Mutations in a minibinder against a DUF2237 domain-containing protein

The target is a bacterial DUF2237 domain-containing protein: MKQNLLGEPLQTCSHMPLTGFYRDGLCRTDEHDRGRHVVCAQMTEHFLDFSKAQGNDLSTPIQPHFPGLKPGDFWCLCALRWIEAYQAGLAPKIRFAATDQALLQYIDMASLRPYALDIN

The starting minibinder is: NDEEEEEEEEYRRALMKRVIRAAKHFFKYFLGDPFFGGELSEEEFEEIMREALEELSDEELIELWFYFI

A model of the two together, with the target as the first chain:
Amino acid sequence: MKQNLLGEPLQTCSHMPLTGFYRDGLCRTDEHDRGRHVVCAQMTEHFLDFSKAQGNDLSTPIQPHFPGLKPGDFWCLCALRWIEAYQAGLAPKIRFAATDQALLQYIDMASLRPYALDIN
Amino acid sequence: NDEEEEEEEEYRRALMKRVIRAAKHFFKYFLGDPFFGGELSEEEFEEIMREALEELSDEELIELWFYFI
Repeated sequence: MKQNLLGEPLQTCSHMPLTGFYRDGLCRTDEHDRGRHVVCAQMTEHFLDFSKAQGNDLSTPIQPHFPGLKPGDFWCLCALRWIEAYQAGLAPKIRFAATDQALLQYIDMASLRPYALDIN
Repeated sequence: NDEEEEEEEEYRRALMKRVIRAAKHFFKYFLGDPFFGGELSEEEFEEIMREALEELSDEELIELWFYFI
């Protein structure tokens, strides 16, 4: 059973757009997911522009398979791509309940807390 | 017809570009530059990727793109 950043069972990130390494809406990972698509992040215009400039274009559609992401959409980001944005001051906020605890292998909870959409 | 073939070729060319771009960033950032560890230039990496991807179907290229993003 995969656990989220809250120590609870991992929740669905998004089915619309359909996300996840296994395209099942879950930001879960295993040995086959070298990118560690574990971060359930809410897209912003600034992040999408930054990501595109880095070579990871999430905003331009690839019809009919990928509609292109818009601000407000949730997507399972690779751990290190989120951290790249974090280091640039452009990281999107995260749904902790839908983010795999594996993210803690890369960055501590104190650094993540300001980006939480779903904690008090 | 010729217009349909040109559109399909353009679609594939654009898709190849996107896959290669995503792969470059993925390999450089996530794998510590294993293909660029002093042995290959960015241009040499792109050429090797283009040759390797040439045999794949559009569907296979899209799956690979999802893997890299």

Nothing here has been tested at the bench, so every structure and every effect on binding is a computed prediction.

The first design applies Y11I/F30Y/F66N/Y67W to the starting binder and is predicted to weaken binding greatly. Beforehand, binder Tyr11 hydrogen-bonds to the backbone of target Gln63, and binder Phe30 lies against target Gly35, Cys78, Leu80 and Arg81. Binder Phe66 meets target Phe66 and Trp75, while binder Tyr67 meets target Phe21 and Arg34. The mutant cannot be placed reliably, so no single mutation can be blamed. The starting binder remains the parent sequence, the best so far and the basis for further mutations.

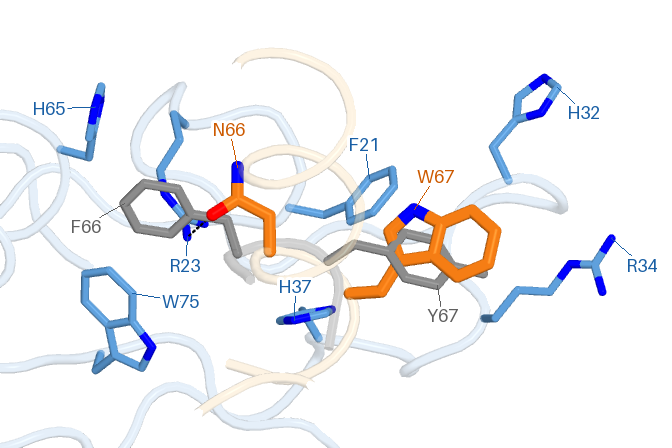
Y67W and F66N near target Phe21, Arg34 and Trp75, with old side chains gray, new ones orange and target residues blue. Throughout, dashed lines are the polar contacts of just the one model drawn; some don't hold up in repeat predictions, and the text doesn't count them.

Y29H, in the binder's first helix, is predicted to be harmless. Tyrosine rests against target Leu80 and Glu84, which the smaller histidine only grazes. A new hydrogen bond between the backbones of binder Ala22 and target Gly55 may offset the lost packing. The mutation is not kept.

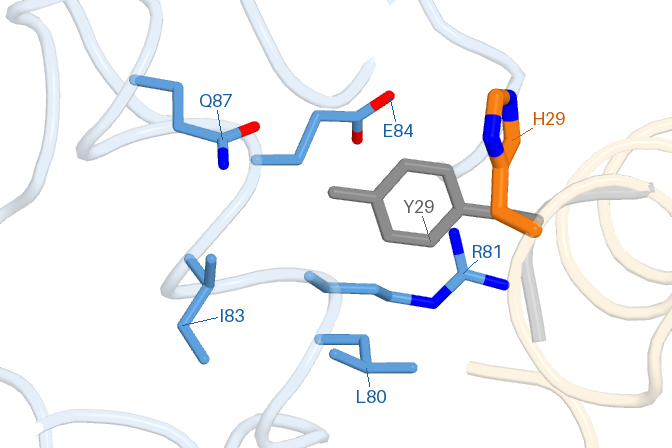
Y29H beside target Leu80, Arg81 and Glu84.

Y29L is predicted to strengthen binding. Where tyrosine contacts target Leu80 and Glu84, leucine contacts Arg81 and Glu84. A compact nonpolar side chain plausibly fits well against the hydrocarbon portions of these charged residues, and leucine also suits a helix. This design becomes the parent sequence.

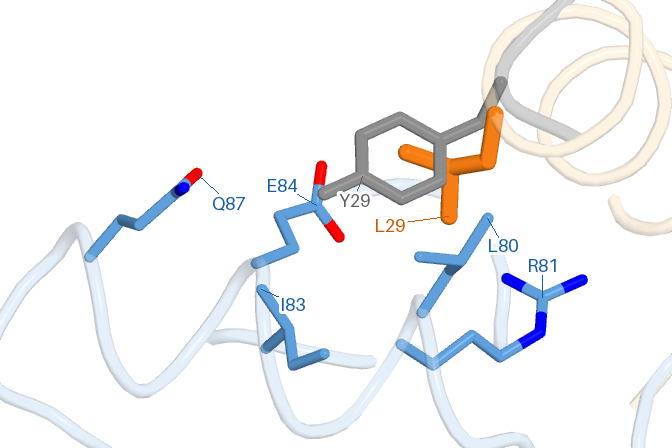
Y29L beside target Leu80, Arg81 and Glu84.

With I69S, at the binder's C-terminus, predicted binding is essentially unchanged. Serine gives up isoleucine's packing against target Asn56 and Leu58, but its backbone keeps a hydrogen bond to Arg81 and adds one to Asn56. Binder His25 also bonds to the backbone of target Gln54, and binder Trp65 reaches target Leu58. Gains and losses seem to balance, and the parent sequence stands.

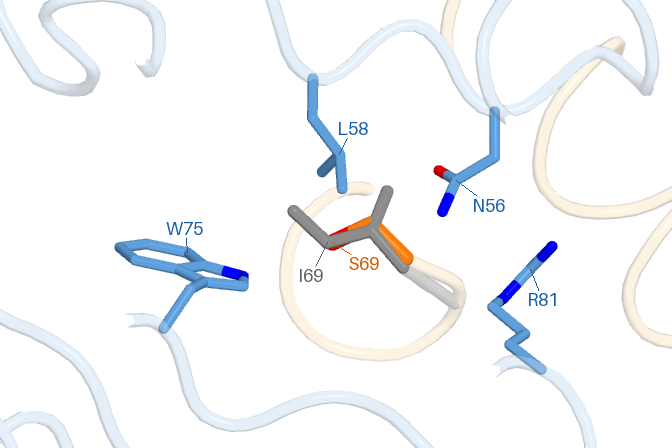
I69S among target Asn56, Leu58, Trp75 and Arg81.

Under R18H/W65M/F68W/I69Y, the modelled interface deteriorates sharply. Binder Arg18, in the first helix, hydrogen-bonds to the target loop's backbone at Asp57, Thr60 and Pro61. The shorter histidine touches target Asp57 and Ile62 but makes none of those bonds. Binder Met65 and Trp68 preserve their predecessors' contacts, and Tyr69 adds a bond to the backbone of target Asp57. Losing arginine is a plausible cause, though it is not isolated. The design is set aside.

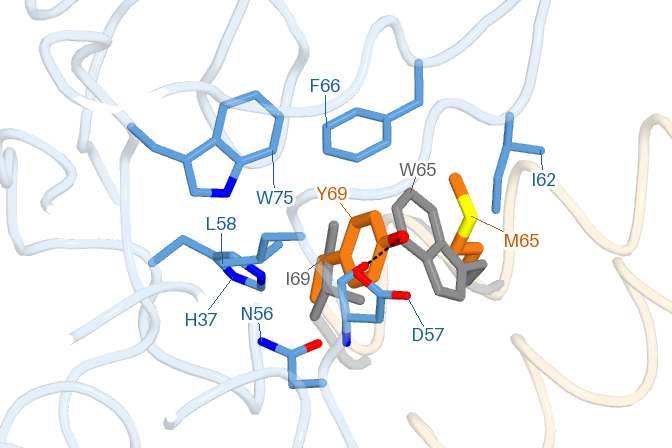
I69Y and W65M near target Asp57, Leu58, Ile62 and Phe66.

Y11R/A22K/L29V/F30L is predicted to be very damaging. Binder positions 11 and 29 both lose stable contact with the target, and Leu30 meets target Leu80, Arg81 and Glu84 where phenylalanine meets Gly35, Cys78 and Leu80. Binder Lys22 gains a hydrogen bond to target Asn56, but binder His25 loses its bond to target Arg81. The scattered changes suggest that the first helix sits differently, and none of the mutations is kept.

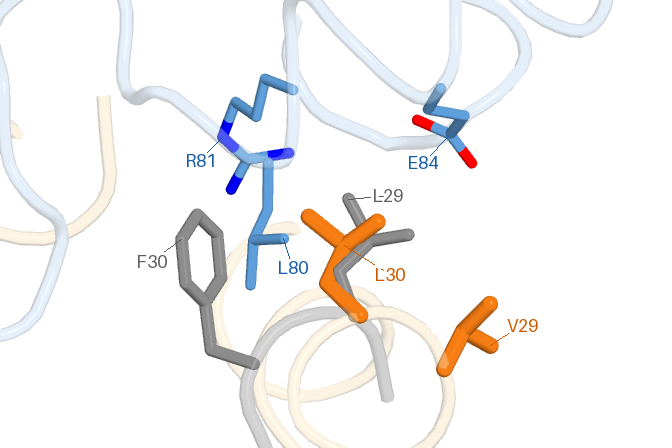
F30L and L29V near target Leu80, Arg81 and Glu84, with the old binder superimposed on the new pose.

For R18Q/L29I/F66L/Y67F, the prediction is much weaker binding. Binder Gln18 bonds to target Asp57 but lacks arginine's hold on the loop backbone. Binder Leu66 retains only target Arg23, losing His65, Phe66 and Trp75. Binder Ile29 shifts to target Leu80, Phe67 keeps tyrosine's partners, and the binder's terminal residue loses its bond to target Arg81. Several of these changes could contribute, and the parent sequence is retained.

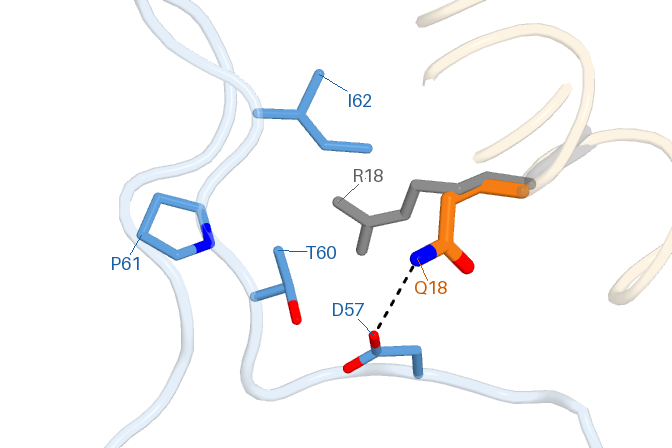
R18Q against target Asp57, Thr60, Pro61 and Ile62.

F35E, in the loop after the binder's first helix, is predicted to be tolerated. Neither phenylalanine nor glutamate makes lasting contact with the target, so no direct interaction is gained or lost. The mutation is not adopted.

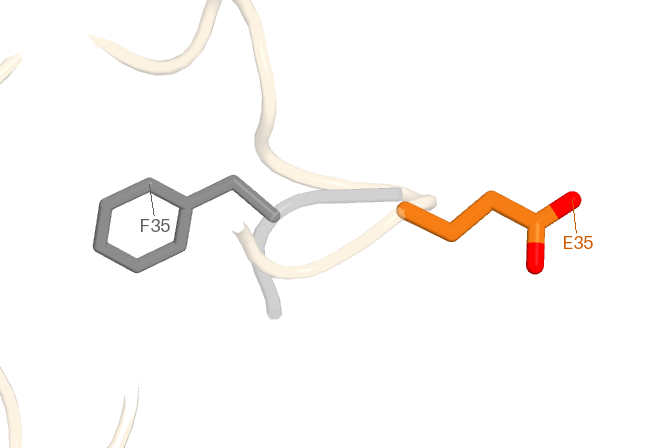
F35E, with no target residue near enough to show.

I62V, in the binder's third helix, leaves the modelled interface about as good as before. Both side chains lean on target His65, so isoleucine's extra carbon appears dispensable. The parent sequence stays the same.

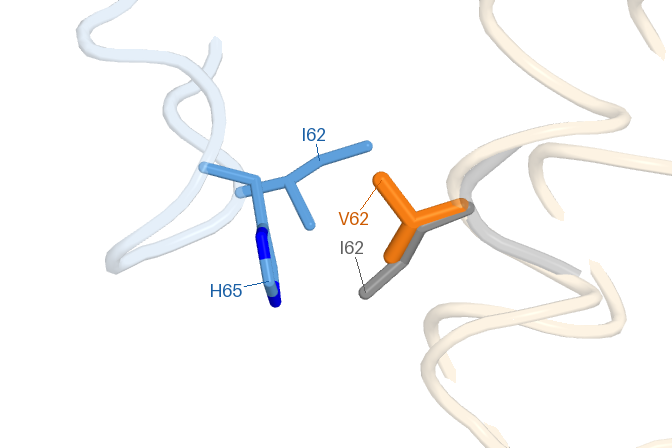
Binder mutation I62V beside target Ile62 and His65.

D33H is predicted to make no appreciable difference to binding. It removes a negative charge from the binder's loop, where neither aspartate nor histidine consistently engages the target. It is not carried forward.

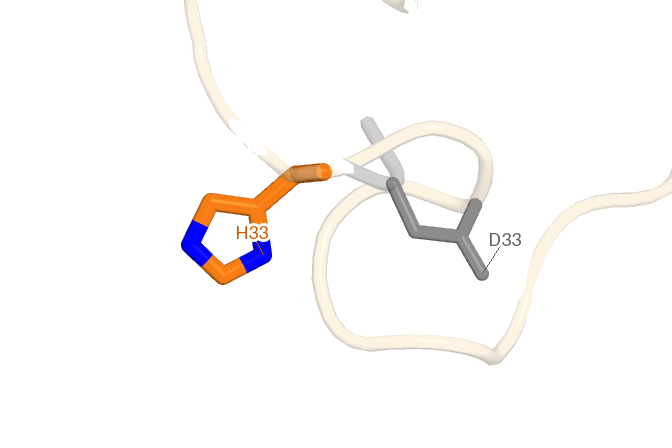
D33H, with no target residue close enough to appear.

With F26L/E55K/I62V/I69S, the modelled interface improves. Binder Phe26 lies against target Arg34 and Gly35, whereas Leu26 lies against Cys78 and Arg81. Binder Lys55, in the second helix, has no stable target partner, Val62 still meets target His65, and the Ser69 backbone bonds to target Asn56 and Arg81. Elsewhere, binder His25 trades its bond to target Arg81 for one to the Gln54 backbone, the backbone of binder Phe66 bonds to target His37, and binder Phe30 leaves target Cys78. I62V and I69S are each neutral alone, which makes repacking around Leu26 a candidate explanation, but E55K or the combination could also be responsible. All four mutations enter the parent sequence.

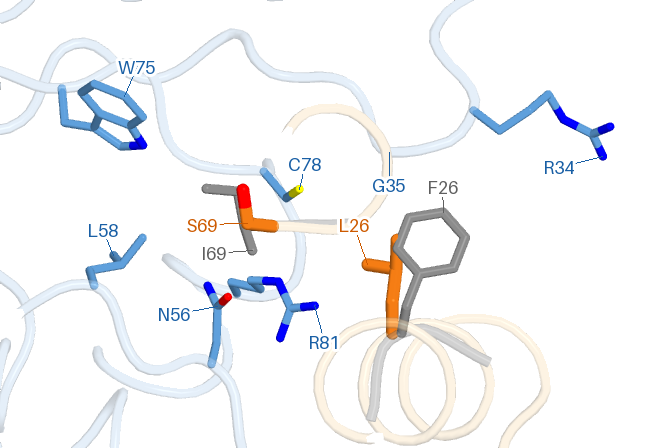
I69S and F26L among target Arg34, Gly35, Asn56, Leu58, Cys78 and Arg81.

L15E/R21D/F66L/F68Y is predicted to be severely harmful. Binder Glu15 and Asp21 still touch target Ile62 and Gly55, respectively, but bring negative charge near a loop containing Asp57. Binder Leu66 keeps target Arg23 and Trp75 while losing His65, Phe66 and the bond to His37. Binder Tyr68 retains its backbone bond to target Arg81, but binder Arg18 loses its bond to target Pro61. Charge mismatch and reduced aromatic packing may both matter, and the design is dropped.

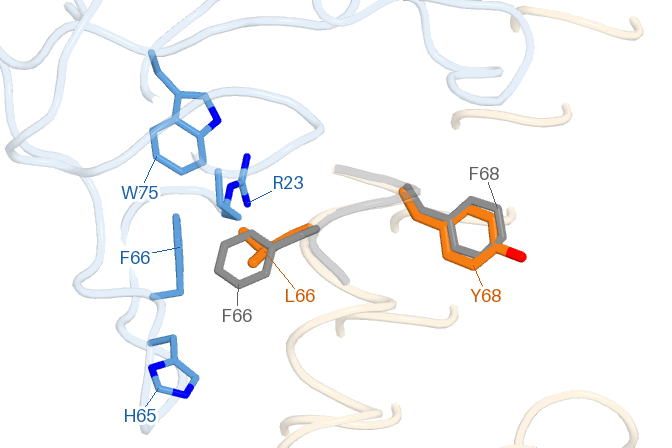
Binder mutations F66L and F68Y near target Arg23, His65, Phe66 and Trp75.

D33H, made on the current parent sequence, is predicted to weaken binding. Histidine now reaches target Leu80, whereas aspartate has no lasting partner. That added contact does not itself explain the decline, but the result shows that a mutation tolerated in one background can carry a cost in another. Binder Asp33 stays.

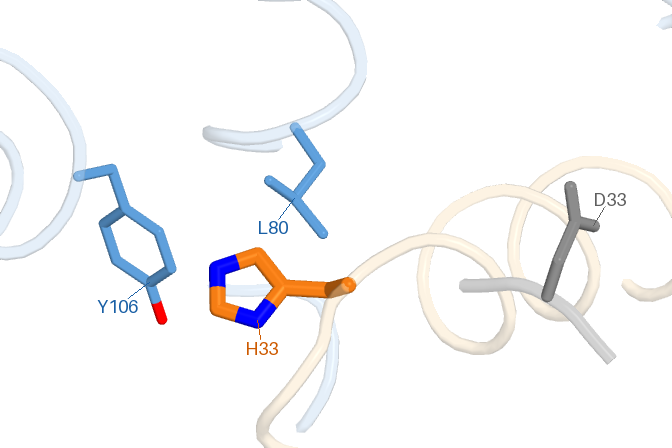
D33H near target Leu80 and Tyr106, with the old binder overlaid on the new pose.

With H25Q, in the binder's first helix, the modelled interface deteriorates. Glutamine still touches target Gln54 and hydrogen-bonds to Glu84, but loses the bond to the Gln54 backbone and the packing against Glu84. Histidine's rigid ring probably bridges these residues better than a flexible amide, and it is retained.

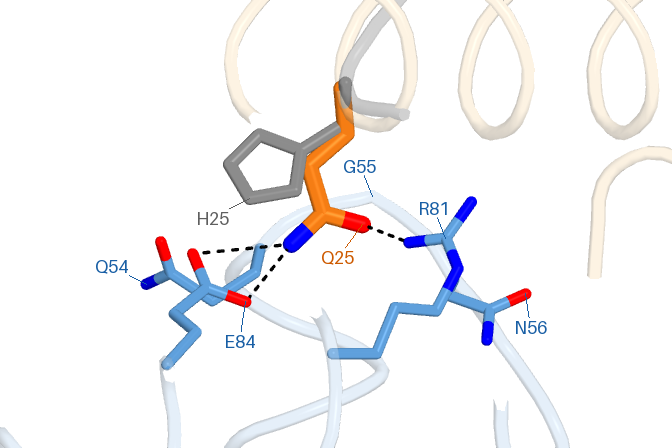
H25Q among target Gln54, Gly55, Arg81 and Glu84.

F35E, made on the current parent sequence, is predicted to be damaging. Neither residue holds a stable contact with the target, so the contacts offer no explanation. The binder keeps Phe35.

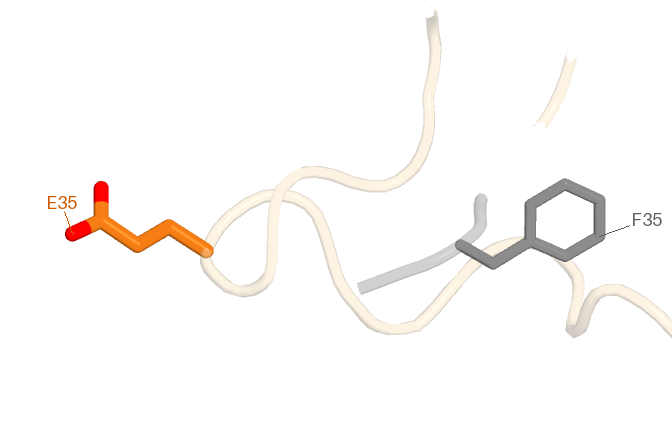
F35E, with the old binder superimposed on the new pose and no target residue near enough to draw.

F66Y, in the binder's third helix, is predicted to be harmless. Tyrosine preserves the packing against target Arg23, Phe66 and Trp75, and its backbone still bonds to His37. Packing against target His65 gives way to a hydrogen bond with that residue's backbone. Either ring seems to suit this largely aromatic patch, and the parent sequence is unchanged.

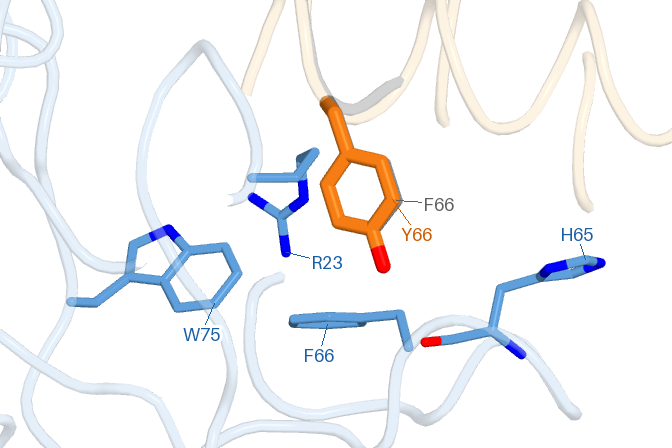
Binder mutation F66Y among target Arg23, His65, Phe66 and Trp75.

V62I restores the binder's original residue and leaves predicted binding about level. Isoleucine contacts target His65 just as valine does, again suggesting that the two are interchangeable here. Valine remains.

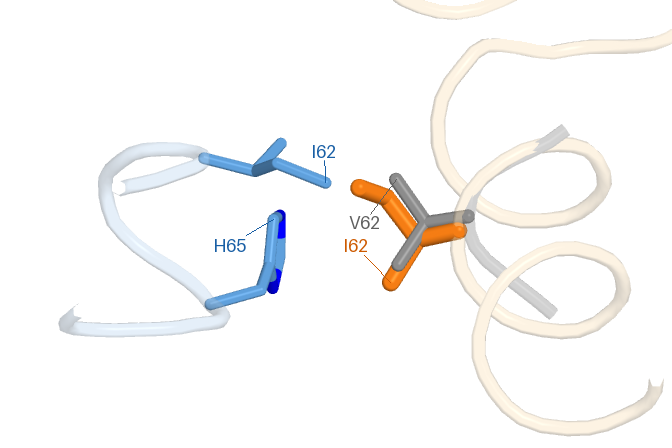
Binder mutation V62I beside target Ile62 and His65.

The best design overall carries F26L/Y29L/E55K/I62V/I69S, has a confidently modelled interface and is predicted to bind far more strongly than the starting binder: NDEEEEEEEEYRRALMKRVIRAAKHLFKLFLGDPFFGGELSEEEFEEIMREALEKLSDEELVELWFYFS

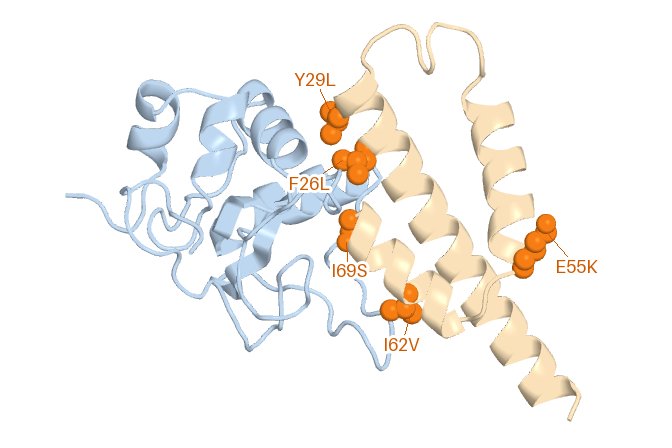
The final complex, with the target pale blue, the binder pale orange and side chains that differ from the start as orange spheres.

The predictions favor a binder that engages this target through its first and third helices and its C-terminus. In the first helix, they favor Arg18, whose long side chain donates hydrogen bonds to the target backbone at Asp57, Thr60 and Pro61, and His25, which bridges target Gln54 and Glu84. Leucine at binder position 29, against target Leu80, Arg81 and Glu84, is the only mutation predicted to be advantageous alone. Binder Leu26 and Phe30 extend that nonpolar face, while Tyr11 and Leu15 meet target Gln63 and Ile62, although their separate contributions are unresolved.

In the third helix, the predictions favor phenylalanine or tyrosine at binder position 66, flanked in the best design by the aromatic Trp65 and Tyr67. Binder position 62 accepts valine or isoleucine. Positions 68 and 69 hold target Arg81 through their backbones, and position 69 accepts serine or isoleucine.

The predictions argue against glutamine at binder position 25. They also caution against shortening Arg18, removing the ring at position 66 or placing acids at positions 15 and 21, though that evidence comes only from combined mutations. Binder Asp33 and Phe35 are best left alone, since D33H and F35E are predicted to harm the final design even though neither original residue steadily touches the target.